# A nanobody on the helical surface of an FCD domain-containing protein

The starting design was a nanobody (VHH) that sat with all three CDRs against a mostly helical patch of an FCD domain-containing protein from Lactobacillus crispatus. All the structures and binding outcomes described here were computed, not measured.

Target sequence: MTLAELKDNYDLRSLLESYALEKNFPNLDPQLANDYGIKFQEILAKHDWQAYLKLDELFHVFLTENTGNPTLQRTIDLLRTQTNRMRYAIVDNDRCMKSSVQEIMDIISAVEKKDILLASNALKKHIKNVYDWEQQFLQK

Starting nanobody: QLQLVESGGGLVQAGGSMRLSCAASRNIIDYIMGWHRQAPGKQRELVAKILGSVTIYADSVKGRFTISRDNTKNTVYLQMNSLKVEDTAVYYCAAFDSELSRNYWGQGTQVTVSS

Residues are numbered sequentially along each chain, not by an antibody scheme. In CDR1, Asp30 made a backbone hydrogen bond to target Lys39, and Ile32 lay against target Asp35, Ile38 and Lys39. In CDR2, Lys49 paired with target Asp35, while Leu51 and Ile56 covered target Ile38. CDR3 set Phe96 against target Leu32, Asp35, Tyr36 and Lys39, and reached on toward target Lys54, Leu58 and Phe62.

A script chose the mutations, and each step was made on the incumbent, the best design up to that point.

## Polar contacts of CDR3 and CDR2

The first step mutated serine 101 to glycine in CDR3, and the design ranked higher. Ser101 had hydrogen-bonded to target Tyr36 and rested on target Phe62, whereas glycine only grazed those residues and target Leu32. Thinner contacts do not explain a gain, though glycine may have let the loop adopt a more comfortable backbone shape. The Gly101 design became the incumbent.

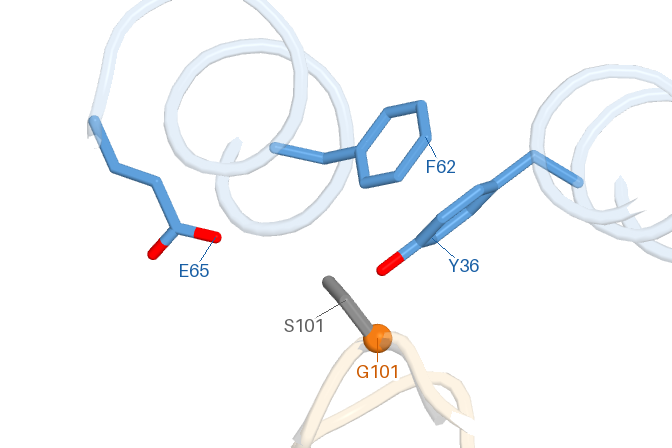
Serine 101 to glycine, with the old side chain in gray, the new residue in orange, and target Tyr36, Phe62 and Glu65 in blue. Here and below, any dashes link polar atoms that lie close in one sampled model; the discussion ignores those that don't recur across predictions.

With lysine 49 to serine in CDR2, predicted affinity fell sharply. The lysine had formed a salt bridge with target Asp35, a hydrogen bond to target Asn34 and a packing contact with target Ile38. The mutant could not be placed reliably, plausibly because serine has neither the reach nor the charge to do those jobs.

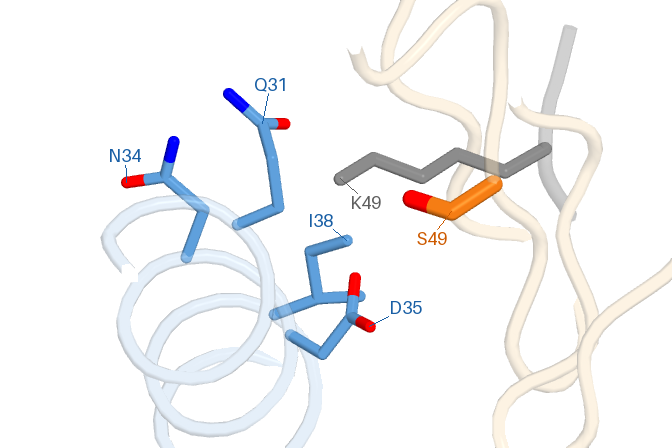
Lysine 49 to serine, beside target Gln31, Asn34, Asp35 and Ile38.

Glutamate 99 to tryptophan, in CDR3, ranked far lower than the incumbent. Glu99 had formed a salt bridge with target Lys54, and the tryptophan variant had no dependable pose. Either the lost charge or the added bulk could have been responsible.

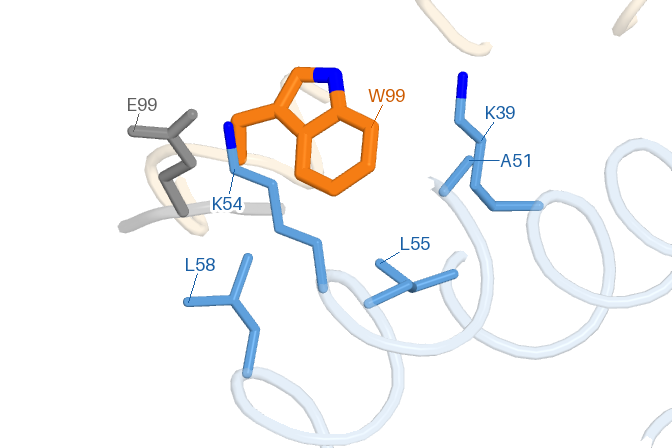
Glutamate 99 to tryptophan, with target Lys54, Leu55 and Leu58.

Mutating serine 98 to phenylalanine in the same loop was expected to reduce affinity greatly. Phe98 kept the serine's backbone hydrogen bond to target Tyr36 and its packing against target Tyr36 and Lys39, and also reached target Leu55. In CDR1, however, Asp30 lost its bond to target Lys39, and Ile32 came away from target Ile38 and Lys39. The ring seemed to gain its local contact by unseating the neighboring loop.

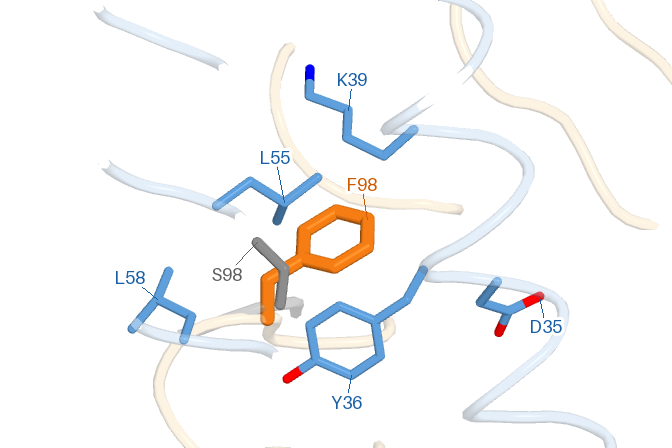
Serine 98 to phenylalanine, among target Tyr36, Lys39 and Leu55.

## The surface around target Tyr36 and Lys39

The next step combined aspartate 30 to glutamine in CDR1 with leucine 51 to arginine in CDR2, and it ranked far worse. Asp30 had supplied the backbone bond to target Lys39, and Leu51 had lain across target Ile38, Lys39 and Glu42. No convincing complex emerged. Arginine may have been repelled by that lysine, but the two mutations were not tested apart.

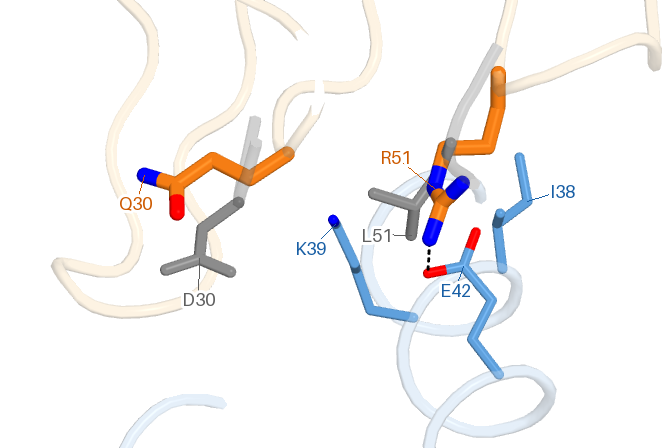
Aspartate 30 to glutamine and leucine 51 to arginine, with target Ile38, Lys39 and Glu42.

For glycine 101 to serine together with arginine 102 to glutamine, both in CDR3, predicted affinity fell steeply. The restored serine regained its hydrogen bond to target Tyr36, and Gln102 only brushed target Leu32, as the arginine had. Serine had already ranked below glycine here, but the contacts do not account for so large a drop.

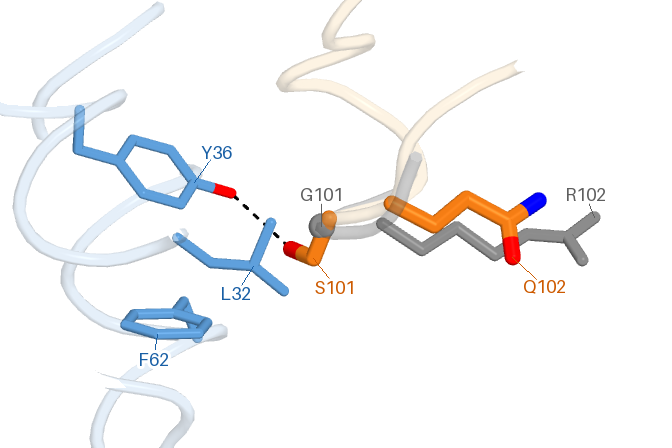
Glycine 101 to serine and arginine 102 to glutamine, near target Leu32, Tyr36 and Phe62.

Phenylalanine 96 to aspartate, paired with arginine 102 to histidine in CDR3, ranked lower. The Phe96 ring had covered target Leu32, Asp35, Tyr36 and Lys39. The mutant docked differently, with Asp96 near the like charge of target Asp77 and with His102 lacking even the arginine's light touch on target Leu32. A carboxylate probably suited the original, partly nonpolar and partly acidic site poorly, although the histidine may have contributed.

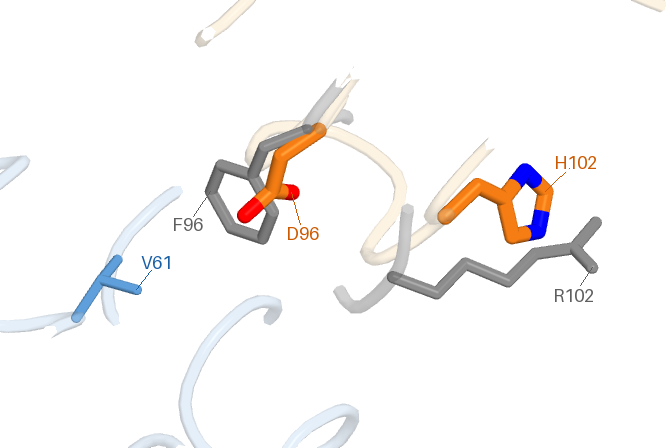
Phenylalanine 96 to aspartate and arginine 102 to histidine, with target Val61 and the old binder superposed on the new pose.

A design carrying leucine 51 to tryptophan in CDR2 and asparagine 103 to tryptophan in CDR3 ranked far worse. Leu51 had fitted against target Ile38, Lys39 and Glu42, while Asn103 had only skimmed target Leu32 and Asp35. The variant had no well-defined placement. Crowding by either large ring was a plausible cause.

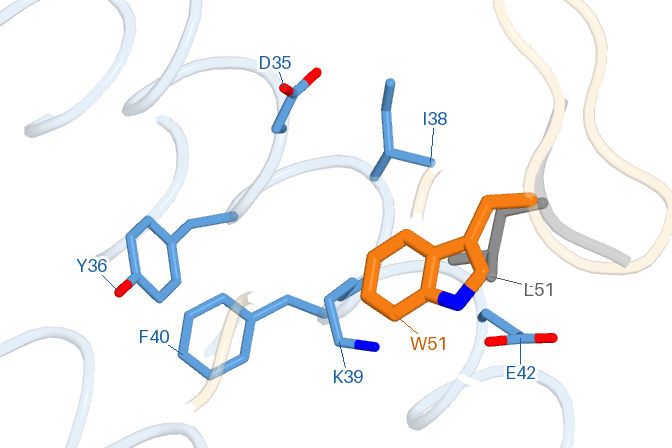
Leucine 51 to tryptophan, superposed on the earlier design's pose, with target Ile38, Lys39 and Glu42.

Phenylalanine 96 to methionine left predicted affinity essentially unchanged. The nanobody nevertheless took another pose, in which Met96 lay against target Val61 instead of the ring's site around target Tyr36. A flexible hydrophobic side chain could apparently find other packing, so the tie did not show that methionine could fill the original site. The incumbent kept Phe96.

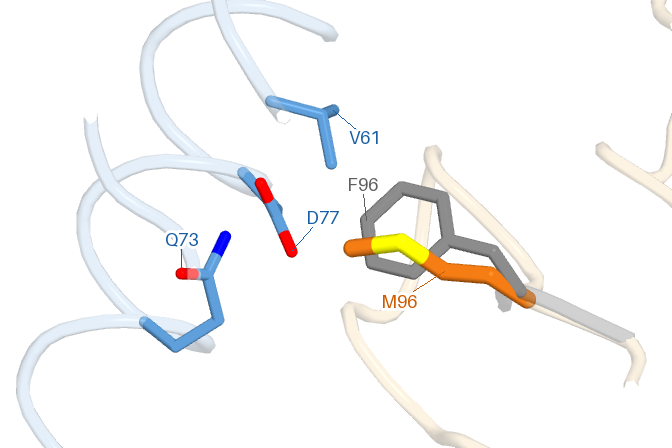
Phenylalanine 96 to methionine, with target Val61, Gln73 and Asp77 and the old binder superposed on the new pose.

Together, glycine 101 to proline and asparagine 103 to leucine were expected to reduce affinity severely. Both original CDR3 residues had made only glancing contacts, Gly101 with target Leu32, Tyr36 and Phe62, and Asn103 with target Leu32 and Asp35. The double mutant could not be positioned with confidence. Proline may have restricted the loop, or leucine may have been a poor neighbor for the acidic residue.

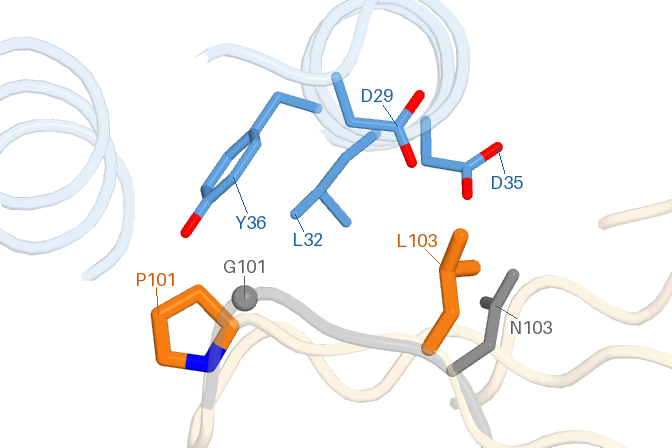
Glycine 101 to proline and asparagine 103 to leucine, with target Asp29, Leu32, Asp35 and Tyr36.

Phenylalanine 96 to threonine ranked worse than the incumbent. The pose changed, and Thr96 held no lasting target contact to replace the ring's broad packing around target Tyr36. Taken with the aspartate and methionine variants, this suggested that the position needed a sizeable hydrophobic side chain.

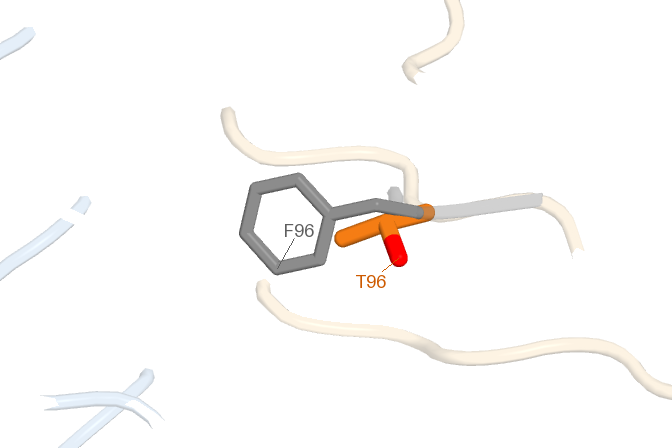
Phenylalanine 96 to threonine, with the old binder superposed on the new pose.

## CDR2 beside target Ile38 and Glu42

When the mutation was isoleucine 56 to tryptophan, predicted affinity fell a long way. Ile56 had met target Ile38 in a simple aliphatic contact, and the mutant's binding mode was left uncertain. The indole was probably too large for that spot.

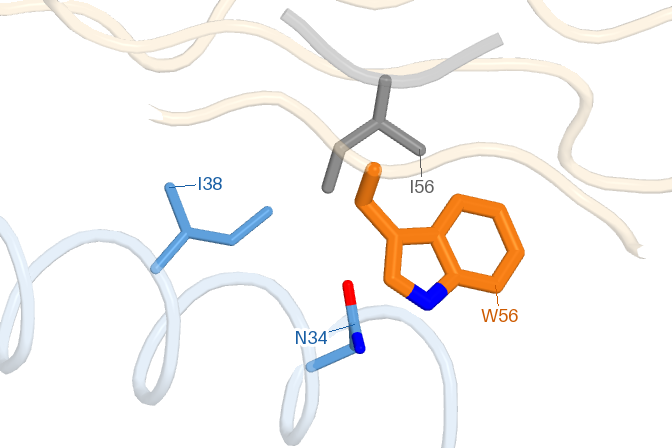
Isoleucine 56 to tryptophan, beside target Asn34 and Ile38.

Glycine 52 to tyrosine ranked far lower. The glycine had just reached target Glu42, and the tyrosine variant gave no trustworthy pose. There may have been no room for a ring, or the CDR2 turn may have needed glycine's backbone freedom.

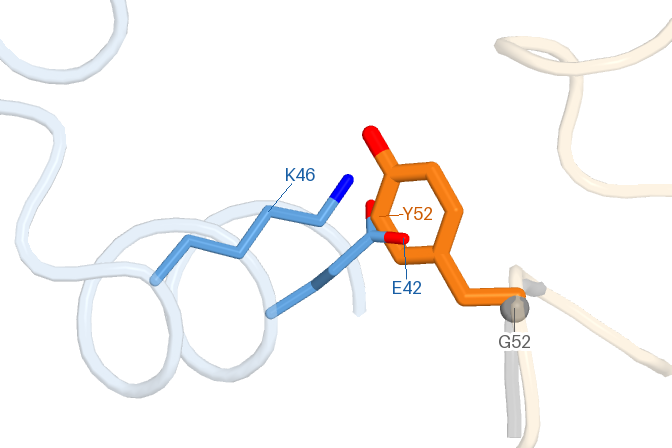
Glycine 52 to tyrosine, superposed on the earlier design's pose, with target Glu42 and Lys46.

## CDR3 beside target Leu32

Glycine 101 to isoleucine was expected to reduce affinity substantially. Glycine had sat lightly against target Leu32, Tyr36 and Phe62, but offering these residues a hydrophobic partner left the nanobody without a reliable placement. This single mutation supported the inference that the position favored minimal size or a flexible backbone.

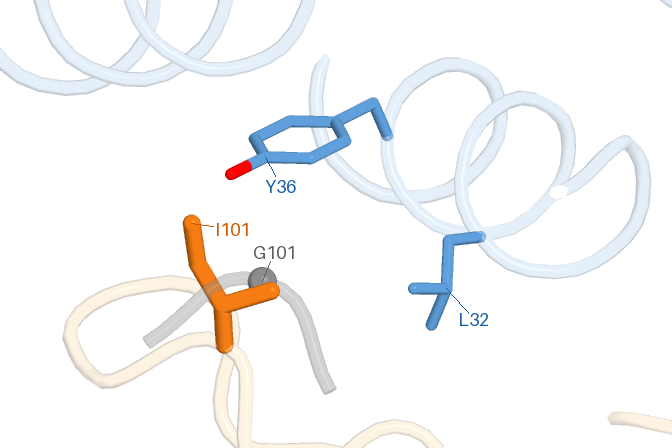
Glycine 101 to isoleucine, near target Leu32 and Tyr36.

The step pairing glycine 101 to leucine with arginine 102 to glutamate ranked far worse. Both original residues had lightly touched target Leu32, and the new contacts could not be established because the pose was uncertain. Bulk at binder position 101 fitted the earlier pattern, though reversing the neighboring charge near an acidic surface could also have mattered.

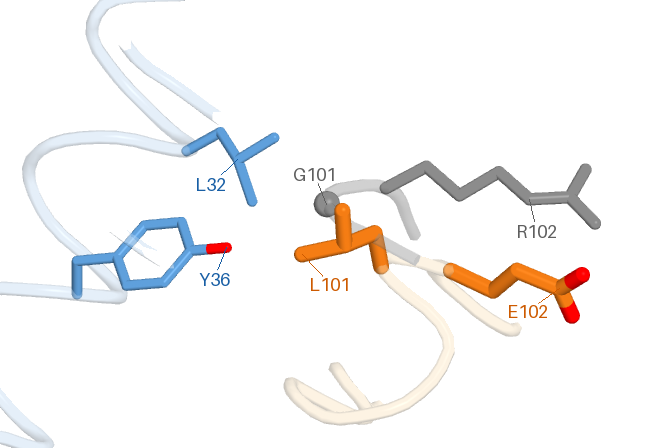
Glycine 101 to leucine and arginine 102 to glutamate, with target Leu32 and Tyr36.

## CDR1 and CDR3 around target Asp35

With tyrosine 31 to lysine in CDR1 and asparagine 103 to arginine in CDR3, predicted affinity rose. Where Asn103 had scarcely met target Leu32 and Asp35, Arg103 formed salt bridges with target Asp29 and Asp35 and lay against Leu32. Neither residue at binder position 31 made a persistent contact, and binder Lys49 lost its packing against target Ile38. A long cationic side chain reaching the acidic pair was the likeliest explanation, but no variant isolated it. Both mutations joined Gly101 in the new incumbent.

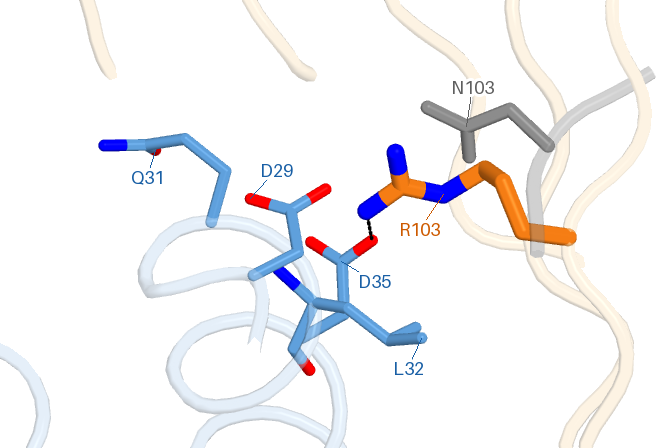
Asparagine 103 to arginine, with target Asp29, Gln31, Leu32 and Asp35.

Isoleucine 32 to valine, in CDR1, was expected to enhance affinity. Valine retained the contacts with target Asp35 and Ile38 and gave up the one with target Lys39. That loss does not itself explain the gain, although a side chain shorter by one carbon may have settled more easily against the helix. Val32 was carried forward.

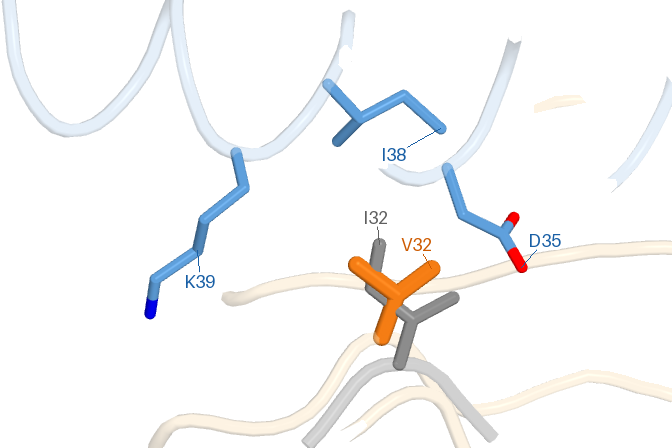
Isoleucine 32 to valine, against target Asp35, Ile38 and Lys39.

Lysine 31 to leucine in CDR1, combined with leucine 100 to glutamate in CDR3, ranked far lower than this incumbent. Binder position 31 still had no stable contact, and Glu100 lost the leucine's faint touch on target Leu58. Elsewhere, binder Val54 gained packing with target Ile38 and binder Arg103 with target Gln31, while binder Val32 left target Asp35 and framework His36 left target Gln31. The interface seemed to have shifted, but neither mutation could be singled out.

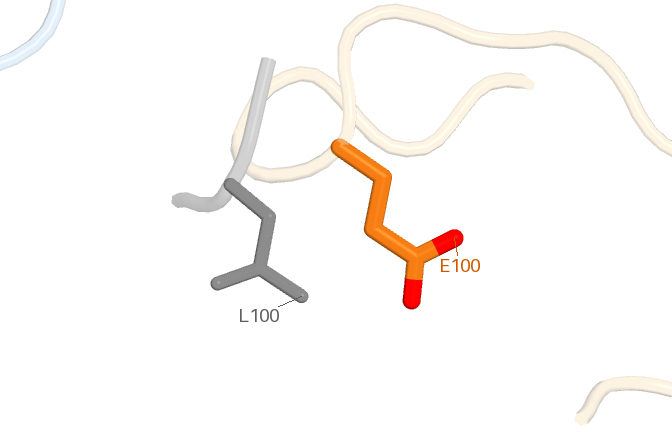
A close-up of leucine 100 to glutamate.

## The interface as a whole

The best design carried tyrosine 31 to lysine, isoleucine 32 to valine, serine 101 to glycine and asparagine 103 to arginine. It ranked far higher than the start, and its interface was predicted with confidence.

Final nanobody: QLQLVESGGGLVQAGGSMRLSCAASRNIIDKVMGWHRQAPGKQRELVAKILGSVTIYADSVKGRFTISRDNTKNTVYLQMNSLKVEDTAVYYCAAFDSELGRRYWGQGTQVTVSS

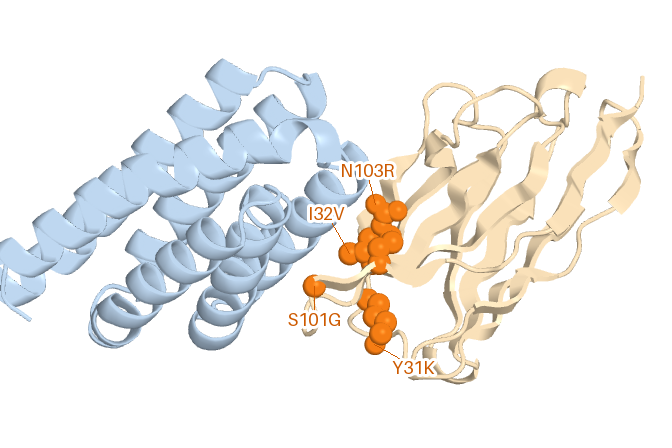
The whole final complex, with the target in pale blue, the binder in pale orange and the side chains that differ from the start as orange spheres.

The predictions favored long, positively charged side chains facing the target's acidic residues. Binder Lys49 paired with target Asp35 and hydrogen-bonded to target Gln31 and Asn34, while binder Arg103 bridged target Asp29 and Asp35. Beside these charges they favored moderately sized aliphatic residues, binder Val32, Leu51 and Ile56, around target Ile38, and a large hydrophobic one, binder Phe96, over target Leu32, Asp35 and Tyr36. Methionine matched that phenylalanine only in a different pose.

At the margins, framework His36 and Leu46 rested on target Gln31, while binder Asp30 and Ser98 held target Lys39 through a backbone hydrogen bond and packing, respectively. Glycine was preferred at binder position 101, even at the price of a hydrogen bond.

The predictions disfavored trading binder Lys49 or Phe96 for small polar residues, and adding bulk at binder positions 52, 56, 98, 99 or 101. Large replacements at binder position 51 also ranked poorly, though they were tried only alongside other mutations. Overall, the favored binder kept its loops compact against the helix and used its longer side chains to reach the target's aspartates.